User: The target is a BolA family transcriptional regulator from Alphaproteobacteria.

Target sequence: MCDGADIMVSIIKIDNKLRSAFHPDYLEVSDDSLAHKGHLNYKQGTVTHIKIKIKSSSFKDKTKISMHQLIYKTLAEEIKMGLHAISIEADE

Starting minibinder: PEKKRRFVVMIFDGDNISEFEGDEEEFLKVAKEALKKAKEGYLFLMIADEDDNIVSALMLKLPKGYKLVESEASIPDGEELKEILKKLQ

The two are predicted to dock like this:
Amino acid sequence: MCDGADIMVSIIKIDNKLRSAFHPDYLEVSDDSLAHKGHLNYKQGTVTHIKIKIKSSSFKDKTKISMHQLIYKTLAEEIKMGLHAISIEADE
Amino acid sequence: PEKKRRFVVMIFDGDNISEFEGDEEEFLKVAKEALKKAKEGYLFLMIADEDDNIVSALMLKLPKGYKLVESEASIPDGEELKEILKKLQ
């Protein structure tokens, strides 16, 4: 499915990776590229800014820093491909 | 732990992920050393307040020999970290 077009950042791929990693009770991933006016380098066809809202019991007993670290580790490849603004709300 | 603000450095150097957590002075030492020794990769920086809220975050791309050029971290903004990192310039 994704082998021919996996050189771009995709909301669906990010959603799937987060679900596989954290098995969340709640997950919402949205493309926030248009809402971010600080830089006008938005280009249709790739995702540069996202908002993640995630609740997972796997975050129980973890600090907010640890939750963010885990999310960044999970999305490291997407960050290398151009995802560079990630707004995270993470809770247990 | 929620006594003091905590500062975090994560280093993605292609093969490994290294993480450090400490106070501001320790953070600056680790960050400076990571920039000096870093190969190609990424540096993720974060500050958490006493209540465990992330108050600043910043991602830096590590080309060889770096330059602390701003790059955006989405949550919250990276402004405080940018100010703190100017101390390494």

All structures and outcomes here are computed predictions, with nothing measured in a lab.

What does M10H+A48L+I54Q do to the binder?

Reply: This variant ranks far worse than the starting design, which remains the reference. Originally, binder M10 lies against target Q69 and K73, A48 meets target I65, and I54 sits among target K64, I65 and H68. The variant cannot be placed reliably, so its contacts are unknown. Polar replacements may spoil the nonpolar packing, and leucine may crowd I65, but no single edit can be blamed.

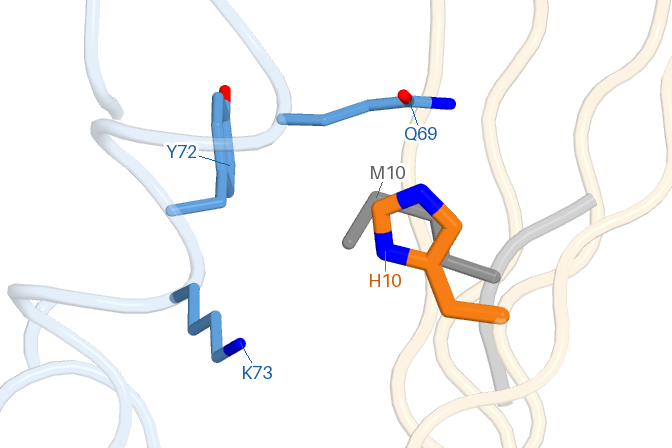
Binder edit M10H near target Q69, Y72 and K73, with the old side chain gray, the new one orange and target residues blue. Dashes in these pictures mark polar contacts in a single prediction; the text goes by what most predictions agree on, which may be fewer bonds.

User: What about M10Q+M46H+S74D?

Reply: The predicted effect is negative, and the edits are dropped. Binder M10 and M46, on the first and third strands, together cover target H68, Q69, Y72 and K73, while binder loop residue S74 only grazes target I86. No dependable arrangement emerges for the variant. Trading flexible, nonpolar methionines for polar groups could loosen the cover over this target helix, though the new aspartate may also contribute.

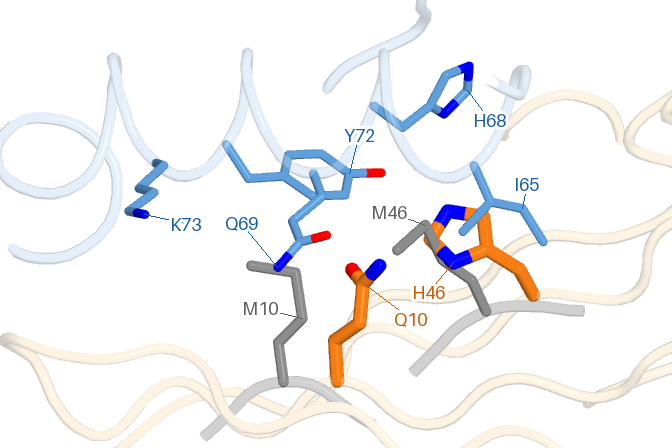
Binder edits M46H and M10Q with target I65, H68, Q69, Y72 and K73.

User: How does E19D fare?

Reply: It ranks about the same, so the reference stays. On the binder's second strand, E19 forms a hydrogen bond to target Q69 and a salt bridge with target K73. Aspartate is shorter by one carbon but equally charged, and it keeps the salt bridge while losing the hydrogen bond. That bond seems dispensable here.

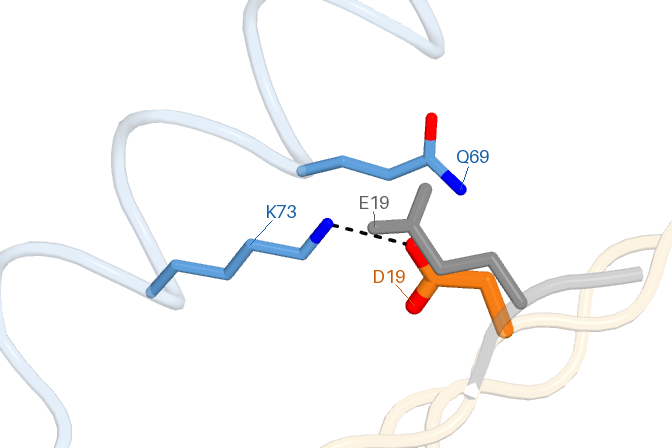
Binder edit E19D beside target Q69 and K73.

User: And F12Y+I54L+S74D?

Reply: The modelled interaction gets weaker, and the variant is set aside. In the reference, binder F12 rests against target K73 and A76, I54 against target K64, I65 and H68, and S74 brushes target I86. The new placement is too uncertain to interpret. Tyrosine adds a hydroxyl, leucine moves a branch and aspartate adds charge. S74D has now appeared in two weaker variants, but its own effect is not isolated.

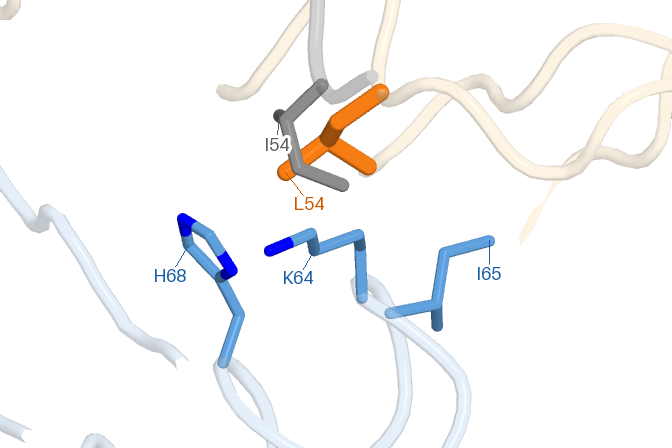
Binder edit I54L with target K64, I65 and H68.

User: What happens with M46F?

Reply: The predicted effect is neutral, and the edit is not taken up. Binder M46 touches target H68, Q69 and Y72, whereas the phenylalanine touches I65, H68 and Y72. Nearby, binder M10 gains target I65 and binder I17 gains target Q69, but target K73 loses its packing with M10 and its salt bridge with binder E19. The gains and losses may cancel.

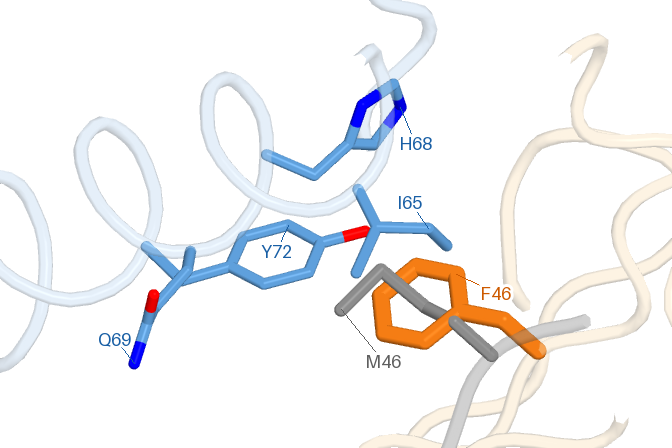
Binder edit M46F among target I65, H68, Q69 and Y72.

User: What does E21Y do?

Reply: It is predicted to destabilize the complex, so E21 stays. This glutamate on the binder's second strand hardly reaches target I65. Tyrosine settles against I65 and hydrogen bonds to target Q69. However, binder E19 loses its links to target Q69 and K73, and binder M10 also loses K73. The bulky ring seems to win its contacts at the expense of more useful ones.

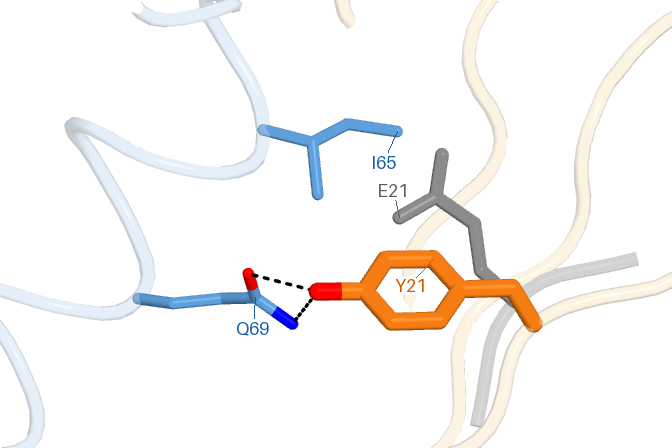
Binder edit E21Y next to target I65 and Q69.

User: How about A73Q?

Reply: The ranking is essentially unchanged, as is the reference. Binder A73 sits in a loop and only skims target H84, and the glutamine finds no lasting partner. A longer polar side chain apparently has little to offer there.

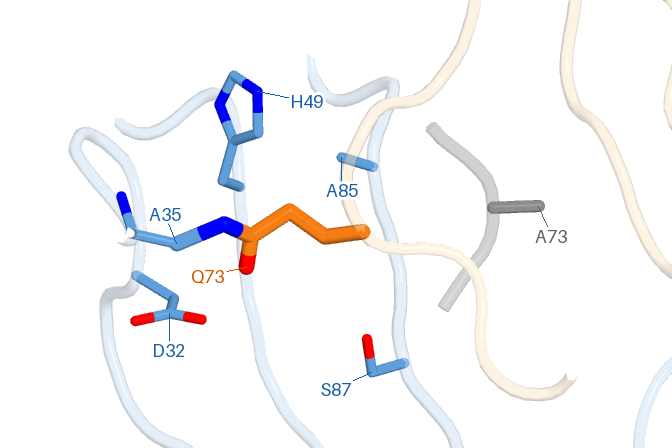
Binder edit A73Q, with the old binder laid onto the new pose, near target D32, A35, H49, A85 and S87.

User: And R6K?

Reply: The modelled interaction is about as strong as before, and R6 is retained. At this position on the binder's first strand, both arginine and lysine lean on target I65. Isoleucine cannot pair with a charge, so the contact probably uses the hydrocarbon stretch that both side chains offer.

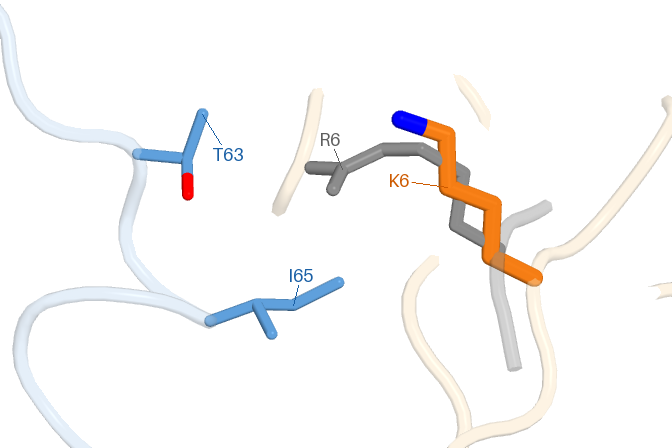
Binder edit R6K with target T63 and I65.

User: What comes of P1Q+M10K+A48V?

Reply: The predicted effect is strongly negative, and none of the edits is kept. Binder P1 has no persistent target contact, while M10 meets target Q69 and K73 and A48 meets target I65. The variant has no trustworthy docked structure. Lysine could be repelled by K73, and valine could be too wide beside I65. Every variant so far that changes M10 ranks worse, though always with other edits present.

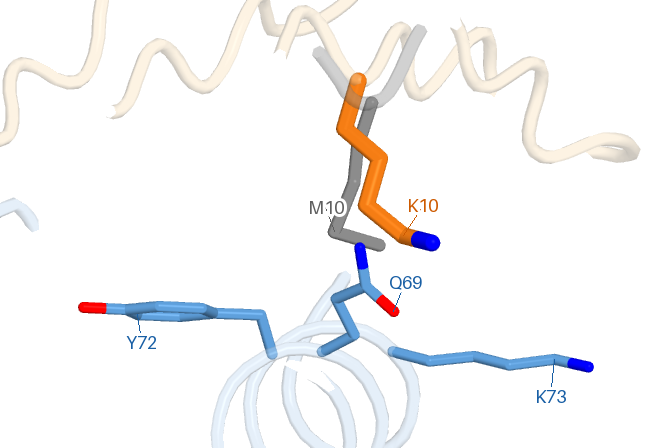
Binder edit M10K near target Q69, Y72 and K73.

User: What about A57K?

Reply: This variant ranks better and becomes the reference. On the binder's fourth strand, A57 scarcely reaches target Y72. The much longer lysine donates a hydrogen bond to the backbone of target I86. Binder V69 also gains contact with target H84, while binder I75 loses target S87. The benefit plausibly comes from reaching a backbone acceptor that alanine's methyl group cannot use.

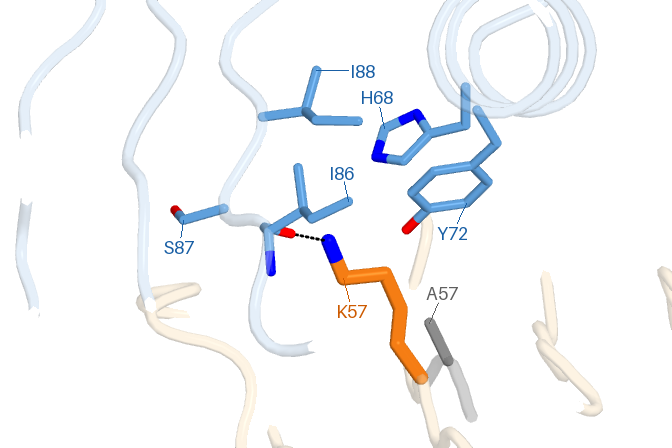
Binder edit A57K with target H68, Y72, I86, S87 and I88.

User: What does M46F do with K57 in place?

Reply: It is predicted to stabilize the complex and is carried forward. Both methionine and phenylalanine contact target H68 and Y72 here, and binder F44 gains target H84. The contacts alone explain little, though a flat ring may fit more snugly against the target's aromatic side chains. Since the same edit is neutral with A57, its benefit appears to depend on the setting that K57 creates.

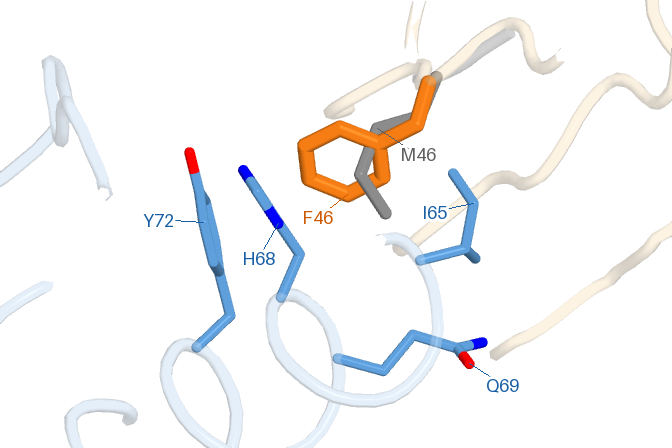
Binder edit M46F beside target I65, H68, Q69 and Y72.

User: How does F44L+F46Y+M59P fare?

Reply: The modelled interaction gets much weaker, so the reference holds. Before the edits, binder F44 touches target Y72, I79 and H84, F46 touches target H68 and Y72, and M59 touches target H84. Afterwards there is no reliable placement. Proline lacks a backbone NH and could disrupt the binder's fourth strand, while a buried tyrosine hydroxyl could lack a partner. Neither effect can be separated from that of the leucine.

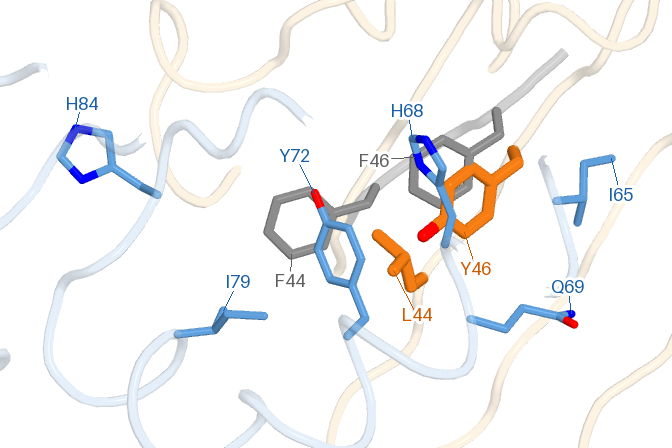
Binder edits F46Y and F44L with target I65, H68, Q69, Y72, I79 and H84.

User: And V8G+E19D+F44I?

Reply: The predicted effect is positive, and all three edits enter the reference. Binder V8 lies against target I65 and Q69, which glycine only brushes. Binder D19 keeps the salt bridge with target K73 and touches Q69 without E19's hydrogen bond. Binder I44 retains target Y72 but gives up I79 and H84.

Meanwhile, the backbones of binder V9 and F20 gain hydrogen bonds to target Q69, and binder E21 gains one to target T63. Smaller side chains may let the sheet settle closer to the target helix. E19D alone is neutral in the starting design, and no individual edit can take the credit here.

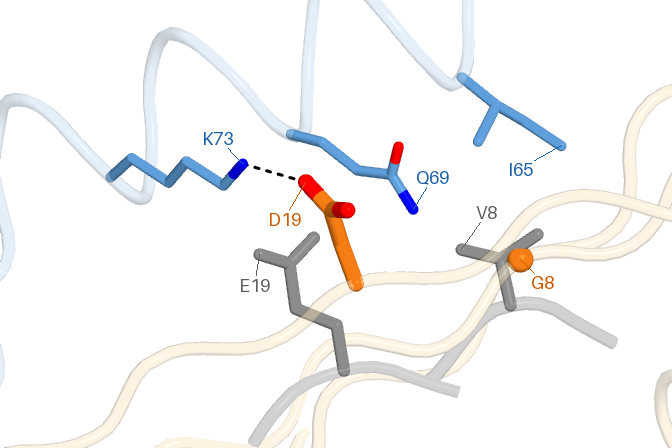
Binder edits E19D and V8G near target I65, Q69 and K73.

User: What happens with F27M+Y42I+I54V?

Reply: It ranks level with the reference and is not adopted. Binder position 27, in a helix, has no sustained target contact with either side chain. Binder I42 meets target I79 as Y42 does, and V54 preserves I54's contacts with target K64, I65 and H68. Smaller nonpolar side chains seem sufficient at both sites, at least in this combination.

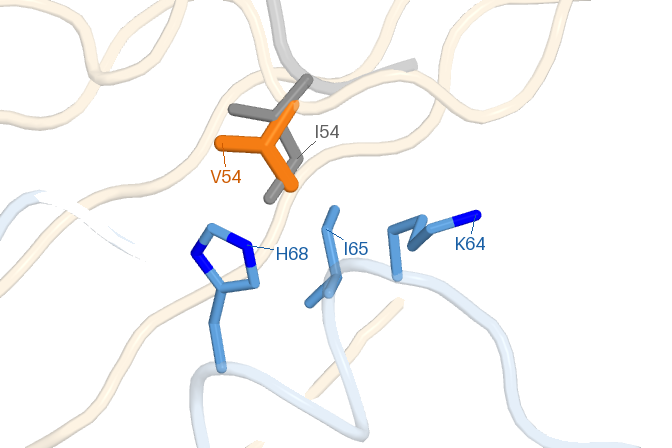
Binder edit I54V with target K64, I65 and H68.

User: How about E70D?

Reply: Predicted stability hardly moves, and E70 remains. This binder loop residue has a backbone hydrogen bond with target N41, whereas the aspartate makes no consistent contact. That link between loops probably contributes little.

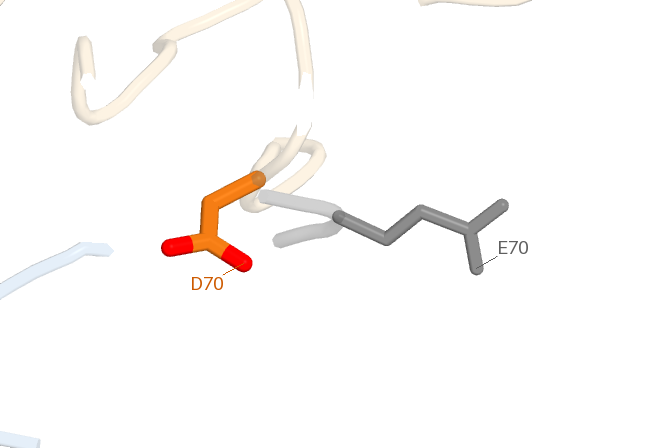
Binder edit E70D, with the old binder laid onto the new pose and no target residue close enough to draw.

User: What does E21P do?

Reply: The variant ranks worse and is discarded. Binder E21 now hydrogen bonds to target T63 and rests against T63 and I65, and proline keeps none of this. Target Q69 loses its bond to the binder's V9 backbone and its contact with D19, while binder I17 shifts from target K73 to Q69. New contacts from binder R6 to target T63 and from the binder's S18 backbone to Q69 apparently do not compensate. Proline may distort the strand as well as remove a useful side chain.

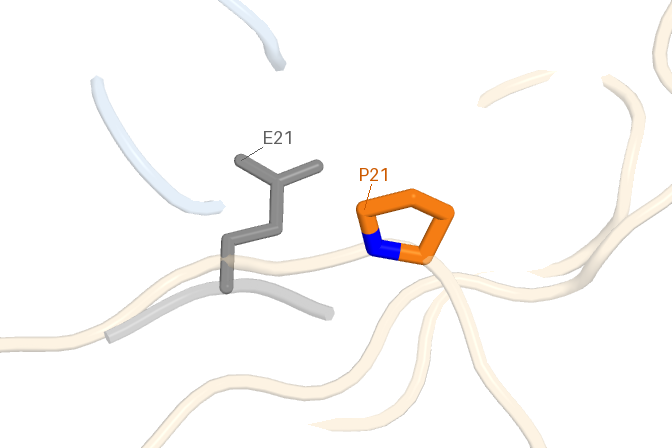
Binder edit E21P, with the old binder laid onto the new pose and no target residue near enough to show.

User: Which design is best overall, and what does this target want from a binder?

Reply: The best design carries V8G+E19D+F44I+M46F+A57K and ranks far better than the start, with a confidently predicted interface.

Final sequence: PEKKRRFGVMIFDGDNISDFEGDEEEFLKVAKEALKKAKEGYLILFIADEDDNIVSKLMLKLPKGYKLVESEASIPDGEELKEILKKLQ

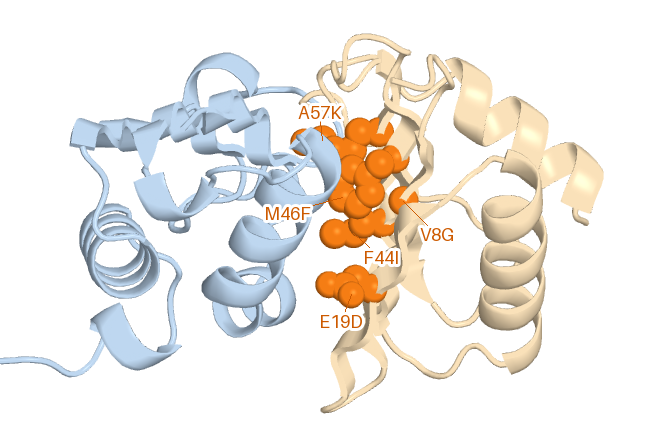
The whole final complex, with the target pale blue, the binder pale orange and side chains that differ from the start as orange spheres.

The predictions favor a largely nonpolar sheet face laid over the target's helical surface from K64 to K80. At its center, binder F46 covers target I65, H68, Q69 and Y72, with binder M10, F12 and I44 also gathered around Y72. A small A48 and a branched isoleucine or valine at binder position 54 suit target I65, while binder Y42 and M59 cover target I79.

They also favor polar partners around that patch: a long lysine at binder position 57 reaching target Y72 and the I86 backbone, acidic binder residues at 19 and 15 facing target K73 and K80, and binder E21 and D52 bonding to target T63 and the K64 backbone. Smaller residues at binder positions 8, 19 and 44 are favored as a set, with target Q69 then reaching the binder's backbone.

The predictions argue against tyrosine or proline at binder position 21. Less certainly, because the edits come in groups, they disfavor polar or charged replacements at binder positions 10, 46 and 54, extra bulk at 48, aspartate at 74 and proline at 59.